# Side-chain swaps in a nanobody against a DUF3791 protein

The target was a DUF3791 domain-containing protein from Lachnospiraceae. Its binding site was mostly helical, with exposed hydrophobic side chains among largely acidic neighbours.

Target sequence: MSYQRRLINYTIACVNEFAEAFNLNVKEAYRYLRDFKGIEFLKDFYEEEYLLSFDNVVEDLQALCRRNGGTI

Starting nanobody (VHH): QVQLQESGGGLVQAGGSLRLSCKASGIISDIMIMTWYRQAPGKERELVALIKMSNGTNTVDSVKGRFTISRDNVQNTVYLEMNNLKPEDTAVYYCNAKSLDRGLRYWGQGTQVTVSS

Structure prediction before any mutation:
Amino acid sequence: MSYQRRLINYTIACVNEFAEAFNLNVKEAYRYLRDFKGIEFLKDFYEEEYLLSFDNVVEDLQALCRRNGGTI
Amino acid sequence: QVQLQESGGGLVQAGGSLRLSCKASGIISDIMIMTWYRQAPGKERELVALIKMSNGTNTVDSVKGRFTISRDNVQNTVYLEMNNLKPEDTAVYYCNAKSLDRGLRYWGQGTQVTVSS
């Protein structure tokens, strides 16, 4: 419960930060991140990424998604 | 396709210092984050410090002010400088690299650090 809940809350926060950074609504940001492996990245890199600022995390998400075919 | 080799572990008196090294080789261009973990007997592995390719760093609170992570890009080596060591720092220390290629993870074999009182 504790780990899974922390990951879910963190993922929500990251989606919101990504949406704000790129002037998307939350649904658009979530779909983009889901479709280009950003959500998977947050799950796989949670232990590392939650220690970084949201600016750093958004930068990592953008780079990761672009490598997987994303245009943002 | 990435190999990681840790070195620098050993036996040290409490209050002493060690420098761990993690040399990366192979296809390293996609590595995004290098991390030091440690695992004491009977305990779960825990993150100690990390460094991004863009040089962002962080250390966990339990070692803050005592451990410093750094990188030599020429030698493709990440260092963990450990100062004011305590018996509770005794563990096997593992180097880990995470790649942009679908988040693939690579682990070293570990190096033992033993701090005697």

Residues were numbered sequentially along each chain, not by an antibody scheme. The site included the target's hydrophobic F41, F45, L51, L52 and L64, acidic E40, D44, E47, E48 and D60, and basic K37 and R67. The nanobody met it with all three CDR loops and part of its framework.

All structures and binding outcomes were computer predictions, not measurements. Each candidate was built on and compared with the template, the best design up to that point.

## 1. N96Y/L100F/G103T

This CDR3 candidate scored level with the starting design, which remained the template. Binder position 96 still only grazed target E48, while F100 lay against target A63 and R67 instead of L64 and R67. T103 lost glycine's faint contact with target F45. Binder R102 gained a salt bridge to target E40 but approached the like-charged K37, so gains and losses may have cancelled.

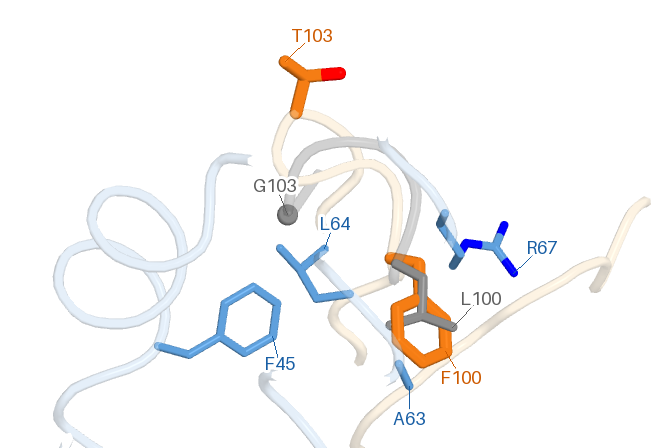
L100F and G103T with target F45, A63, L64 and R67; old side chains are gray, new ones orange and target residues blue. These views use one predicted model apiece and draw its polar contacts as dashes; a bond that most other predictions lack is treated as absent in the text.

## 2. K98D/R102K/G103D

These CDR3 swaps were predicted to diminish binding and were dropped. Binder K98 had rested on target F45 and paired with E48, while R102 and G103 had brushed target D44 and F45, respectively. The candidate could not be placed reliably. Its added carboxylates may have been repelled by the acidic surface, although no swap was isolated.

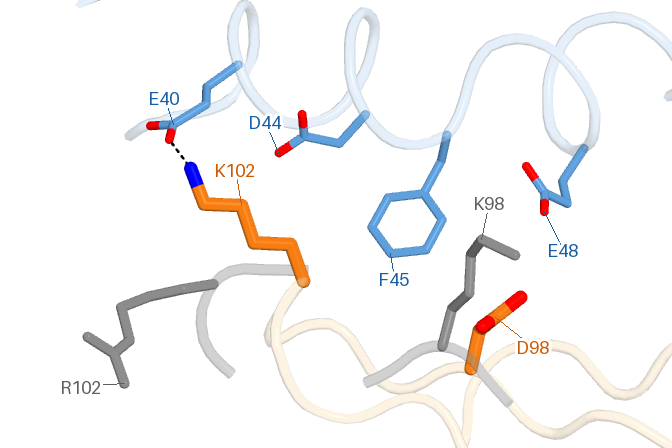
K98D and R102K with target E40, D44, F45 and E48.

## 3. I33V/K98N/R105F

The candidate scored below the template, and its binding geometry was uncertain. Binder I33 in CDR1 and K98 in CDR3 had both engaged target F45 and E48, and binder R105 had lightly touched target D44. Shorter side chains or the loss of positive charge near these acids could have been responsible.

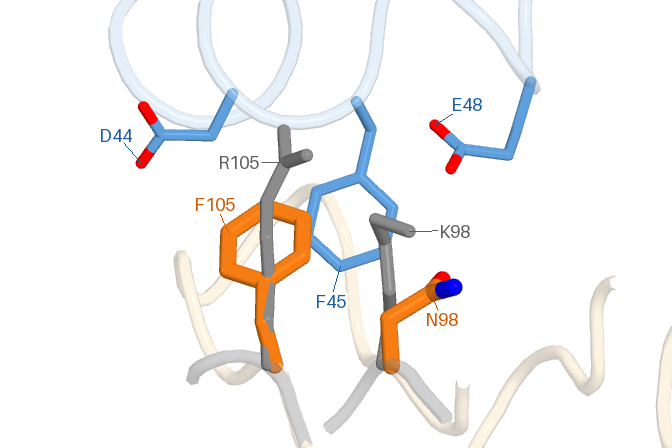
K98N and R105F, laid onto the earlier design's pose, with target D44, F45 and E48.

## 4. M32K/L50R

Reduced affinity was expected for this pair, which gave no dependable complex. In the template, CDR1 M32 lay against target F41, F45 and D60, and CDR2 L50 against target E48 and L51. Both swaps put a charge where a nonpolar side chain had packed, which may be costly even on an acidic target.

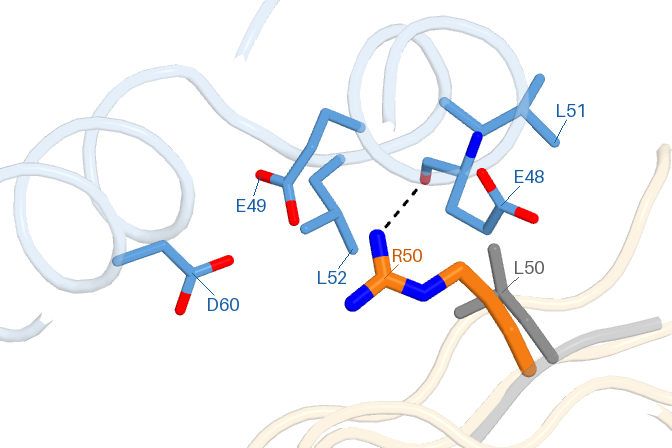
L50R with target E48, E49, L51, L52 and D60.

## 5. L50S

L50S alone was predicted to diminish binding and left the pose unresolved. Serine is small and polar, and probably could not reproduce leucine's packing against target E48 and L51. The template kept L50.

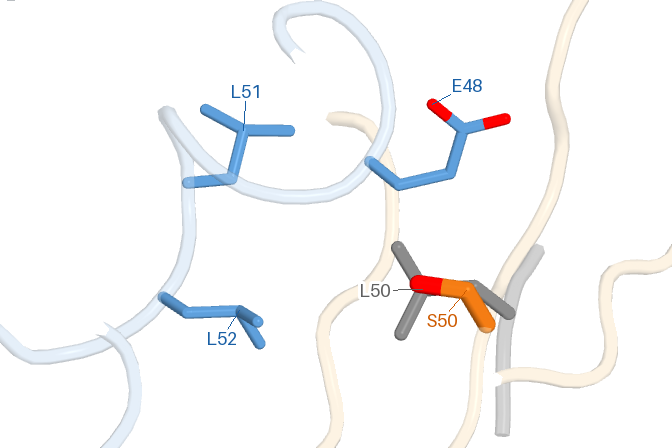
L50S with target E48, L51 and L52.

## 6. T57I

This CDR2 swap left predicted binding essentially unchanged and was not adopted. Neither threonine nor isoleucine made lasting contact with the target, so the added hydrophobic surface apparently had nothing to cover.

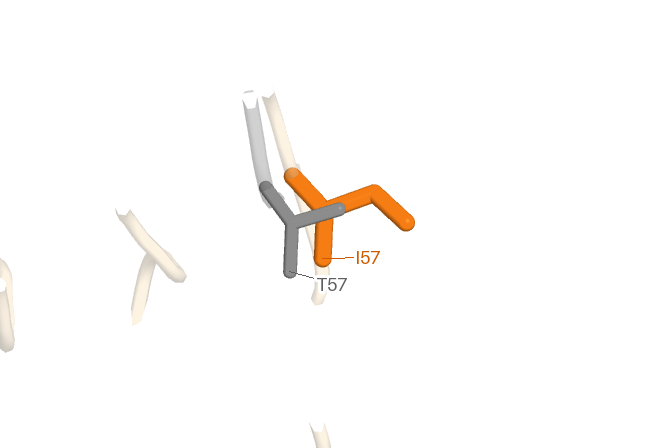
T57I, with no target residue close enough to be drawn.

## 7. G103M

G103M was predicted to boost binding and entered the template. Where the CDR3 glycine had only skimmed target F45, methionine packed against K37, E40, F41, F45 and L64 of the target. Its long, flexible, nonpolar side chain appeared to fill an underused hydrophobic patch, outweighing a lost hydrogen bond between binder K52 and target N56.

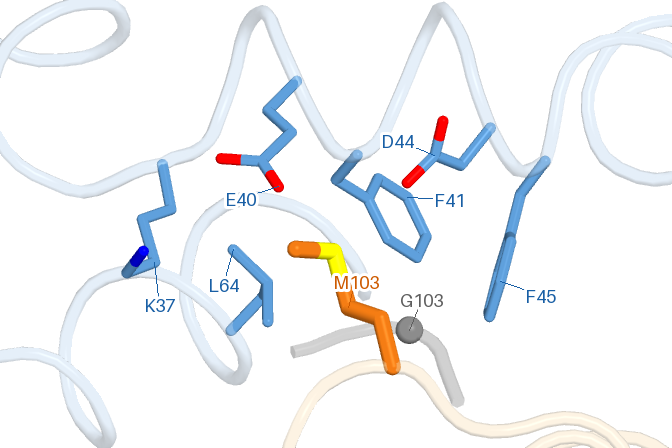
G103M with target K37, E40, F41, D44, F45 and L64.

## 8. I33T/L50V/D101L

With a swap in each CDR, this candidate scored below the new template and had no trustworthy pose. Binder L50 had packed against target E48, L51 and L52, whereas binder I33 and D101 had made only marginal contacts, the latter with target R67. Shortening residue 50 was a plausible cause, given L50S, but the other swaps could also have contributed.

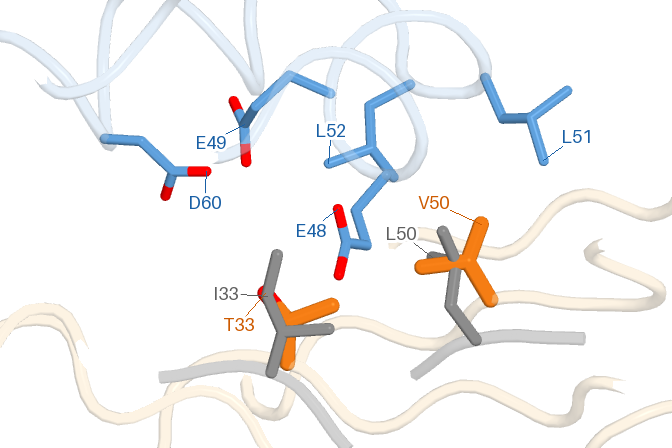
L50V and I33T with target E48, E49, L51, L52 and D60.

## 9. D101G/M103K

These CDR3 swaps were expected to reduce affinity and were discarded. Binder position 101 still grazed target R67, but K103 kept none of methionine's packing. Target F45 lost its contact with binder M32 and gained one with binder L104. A charged tip probably suited the hydrophobic patch poorly, though G101 may also have loosened the loop.

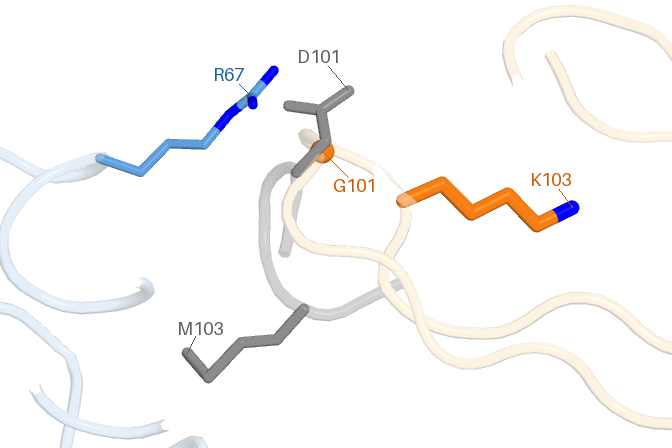
M103K and D101G with target R67, the old binder laid onto the new pose.

## 10. T35S/K52L/L100Y

The combination scored below the template and could not be positioned with confidence. CDR2 K52 had formed salt bridges with target E59 and D60, hydrogen-bonded to the N56 backbone and leaned on L52. Leucine could supply none of those polar interactions. Any share from binder position 35, formerly at the edge of target E48, or position 100, formerly against target L64 and R67, remained unknown.

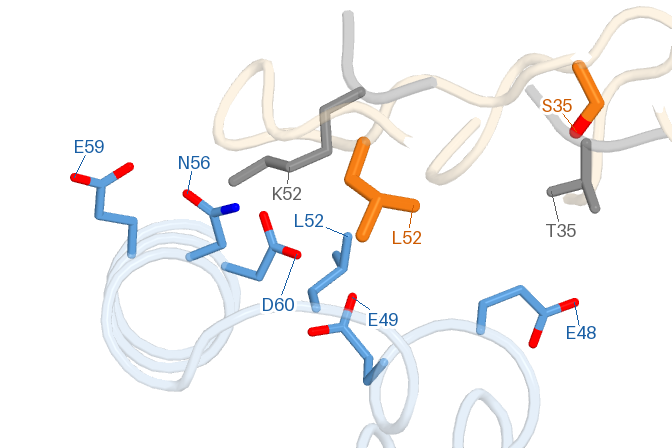
K52L and T35S with target E48, E49, L52, N56, E59 and D60.

## 11. N55D

No appreciable change in affinity was expected from N55D, and the template stood. The CDR2 asparagine had scarcely reached target N56, and aspartate found no stable partner, consistent with a peripheral position.

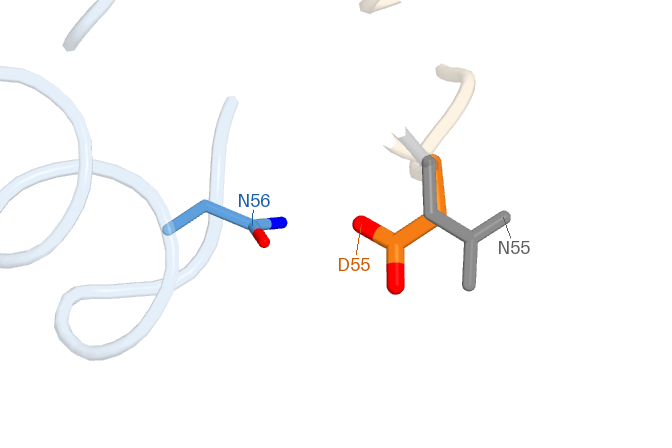
N55D with target N56.

## 12. G56V/N58A

This CDR2 pair scored above the template and was carried forward. Binder V56 settled against target N56, where glycine had made no steady contact, and A58 replaced a hydrogen bond to the backbone of target L51 with packing on that residue. Binder L50 lost its contact with target L52, as did binder K52 with target N56. The new nonpolar contacts apparently more than compensated, but neither swap could be credited alone.

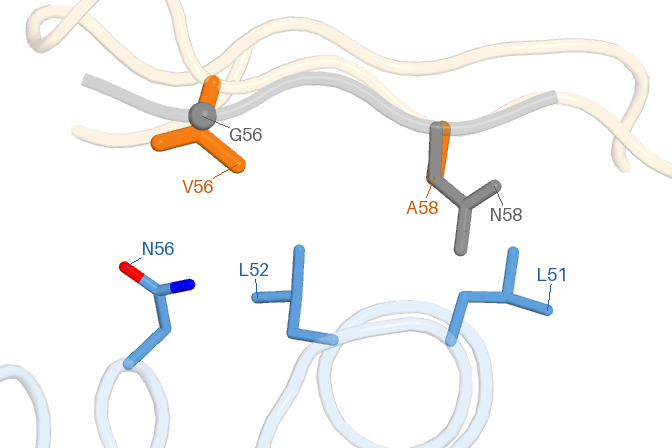
N58A and G56V with target L51, L52 and N56.

## 13. D30E

D30E scored about the same as the template and was not retained. Either acid at this CDR1 position formed a salt bridge with target R67, so the extra methylene seemed to be accommodated without benefit.

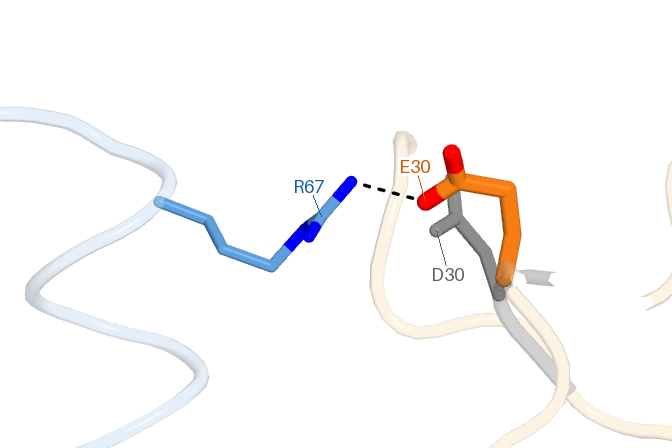
D30E with target R67.

## 14. I33M

Enhanced affinity was expected from I33M, which joined the template. Isoleucine had by now only brushed target E48 and E49, whereas methionine packed against E48, probably because an unbranched chain reaches farther. Elsewhere, binder D101 gained a salt bridge to target R67, so part of the benefit may have been indirect.

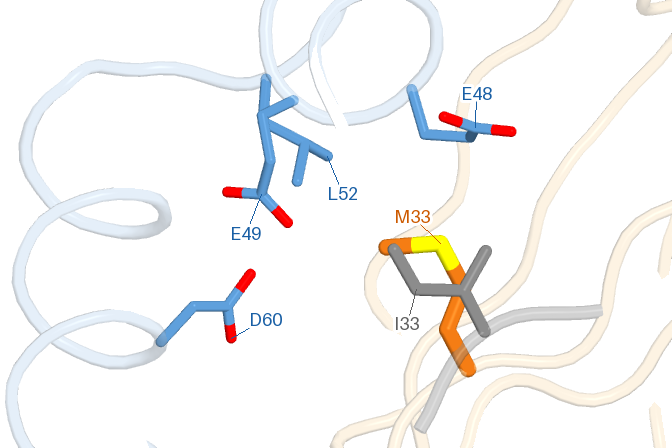
I33M with target E48, E49, L52 and D60.

## 15. K52Q

This swap was predicted to diminish binding, and lysine was kept. Glutamine preserved the contact with target L52, but the salt bridge to target D60 became a hydrogen bond. Target N56 lost both its packing with binder V56 and a backbone hydrogen bond that lysine had regained in this template. A positive charge beside target D60 therefore appeared to matter.

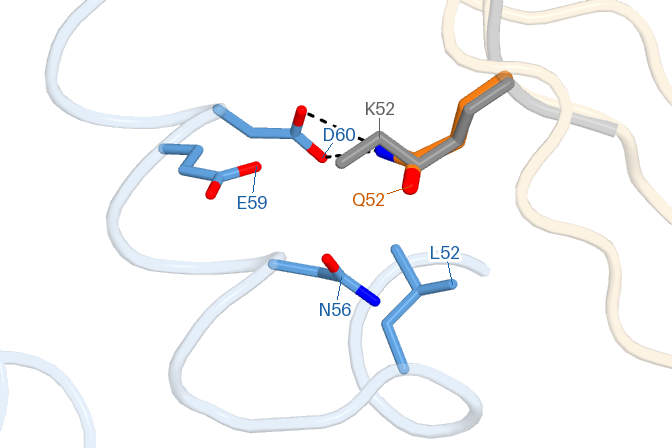
K52Q with target L52, N56, E59 and D60.

## 16. D101A

The D101A candidate scored below the template. Alanine gave up the CDR3 salt bridge to target R67 and hardly touched the arginine. As the swap stood alone, it suggested that this charge pair was a useful part of the interface.

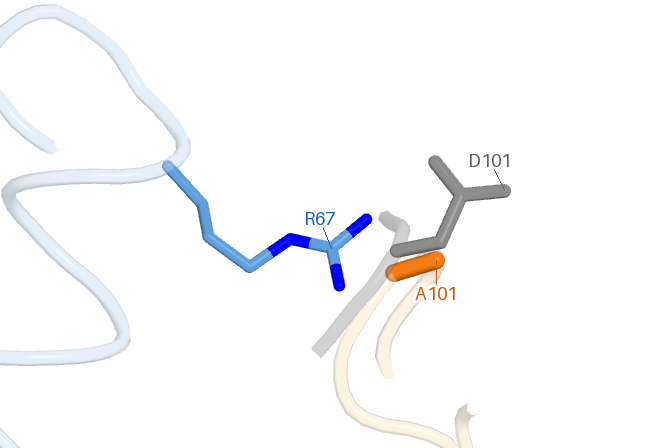
D101A with target R67.

## 17. K98Q

Predicted binding held steady with K98Q, and the template was unchanged. Glutamine lay against target F45 and E48 as lysine had, with a hydrogen bond to E48 in place of the salt bridge. The charge at this CDR3 position thus seemed dispensable.

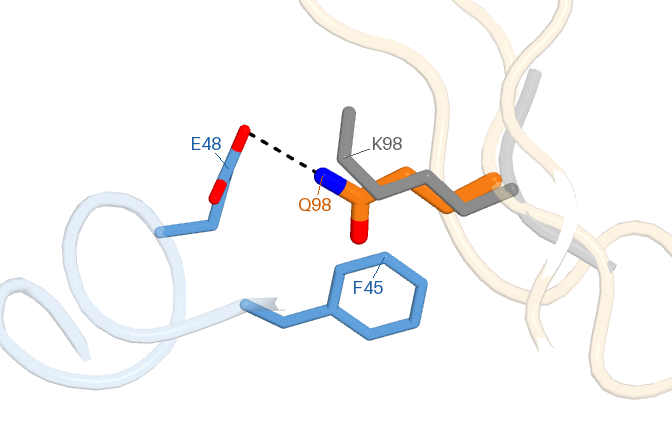
K98Q with target F45 and E48.

## 18. D30N/K52F/D101E

This candidate scored far below the template. Binder N30 held target R67 by a hydrogen bond instead of a salt bridge, and binder E101 lost steady contact altogether despite keeping its charge. F52 packed against target L52 and D60 but lacked lysine's salt bridge and backbone hydrogen bond. Losing these charge pairs together probably explained the large drop, in line with K52Q and D101A.

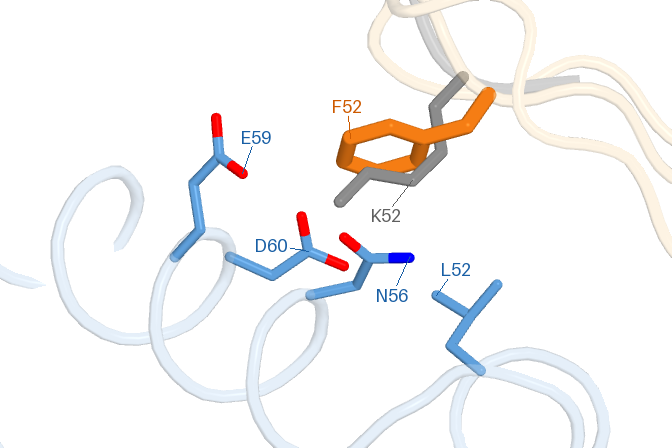
K52F with target L52, N56, E59 and D60.

## 19. M53S/K98A/S99I

Together these swaps were predicted to boost binding, and all were kept. Binder positions 53 in CDR2 and 99 in CDR3 had no stable target contact before or after, while A98 stayed on target F45 and let go of E48.

Binder M33 gained packing on target F45, and binder L100 on target F41 and F45. In exchange, binder D30 lost its salt bridge to target R67, and binder M32 left target F41 and D60. The smaller residue 98 may have let its neighbours close around the aromatic rings, but the contacts did not single out any swap.

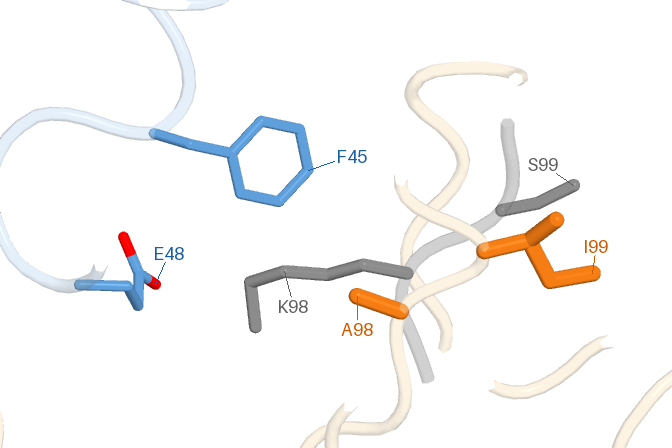
K98A and S99I with target F45 and E48.

## The resulting design and what the predictions favored

Candidate 19 was the best overall, carrying I33M/M53S/G56V/N58A/K98A/S99I/G103M. It scored far above the starting design, and its interface was predicted with confidence.

Final sequence: QVQLQESGGGLVQAGGSLRLSCKASGIISDIMMMTWYRQAPGKERELVALIKSSNVTATVDSVKGRFTISRDNVQNTVYLEMNNLKPEDTAVYYCNAAILDRMLRYWGQGTQVTVSS

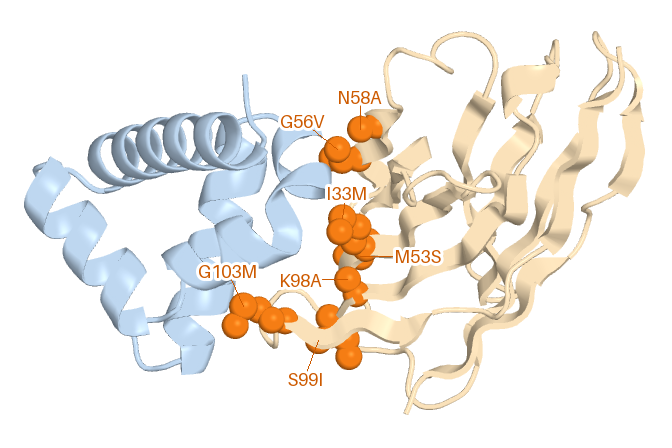
The whole final complex, with the target pale blue, the binder pale orange and side chains that differ from the start as orange spheres.

The predictions favored nonpolar cover for the target's hydrophobic patches. Around target F41, F45 and L64, this came from a long, flexible methionine at binder position 103, supported by L100, M33 and a small A98. Methionine at 103 and at 33 each helped as a single swap. Target L51 was covered by binder L47, L50 and A58, the last introduced together with V56.

Charges were favored where they had a well-placed partner, above all binder K52 with target D60 and binder D101 with target R67. In the final model, binder R105 also paired with target D44 and E48, and framework Y37 hydrogen-bonded to target E48, though neither was tested alone. Not every salt bridge was needed, since those from binder positions 30 and 98 were absent from the best design.

The predictions argued against shrinking binder L50 to serine or neutralizing K52 or D101. With less certainty, because the swaps came in groups, they also disfavored charges at binder positions 32, 50 and 103 and short, branched residues at 33. Single swaps at the peripheral positions 55 and 57 brought no predicted gain.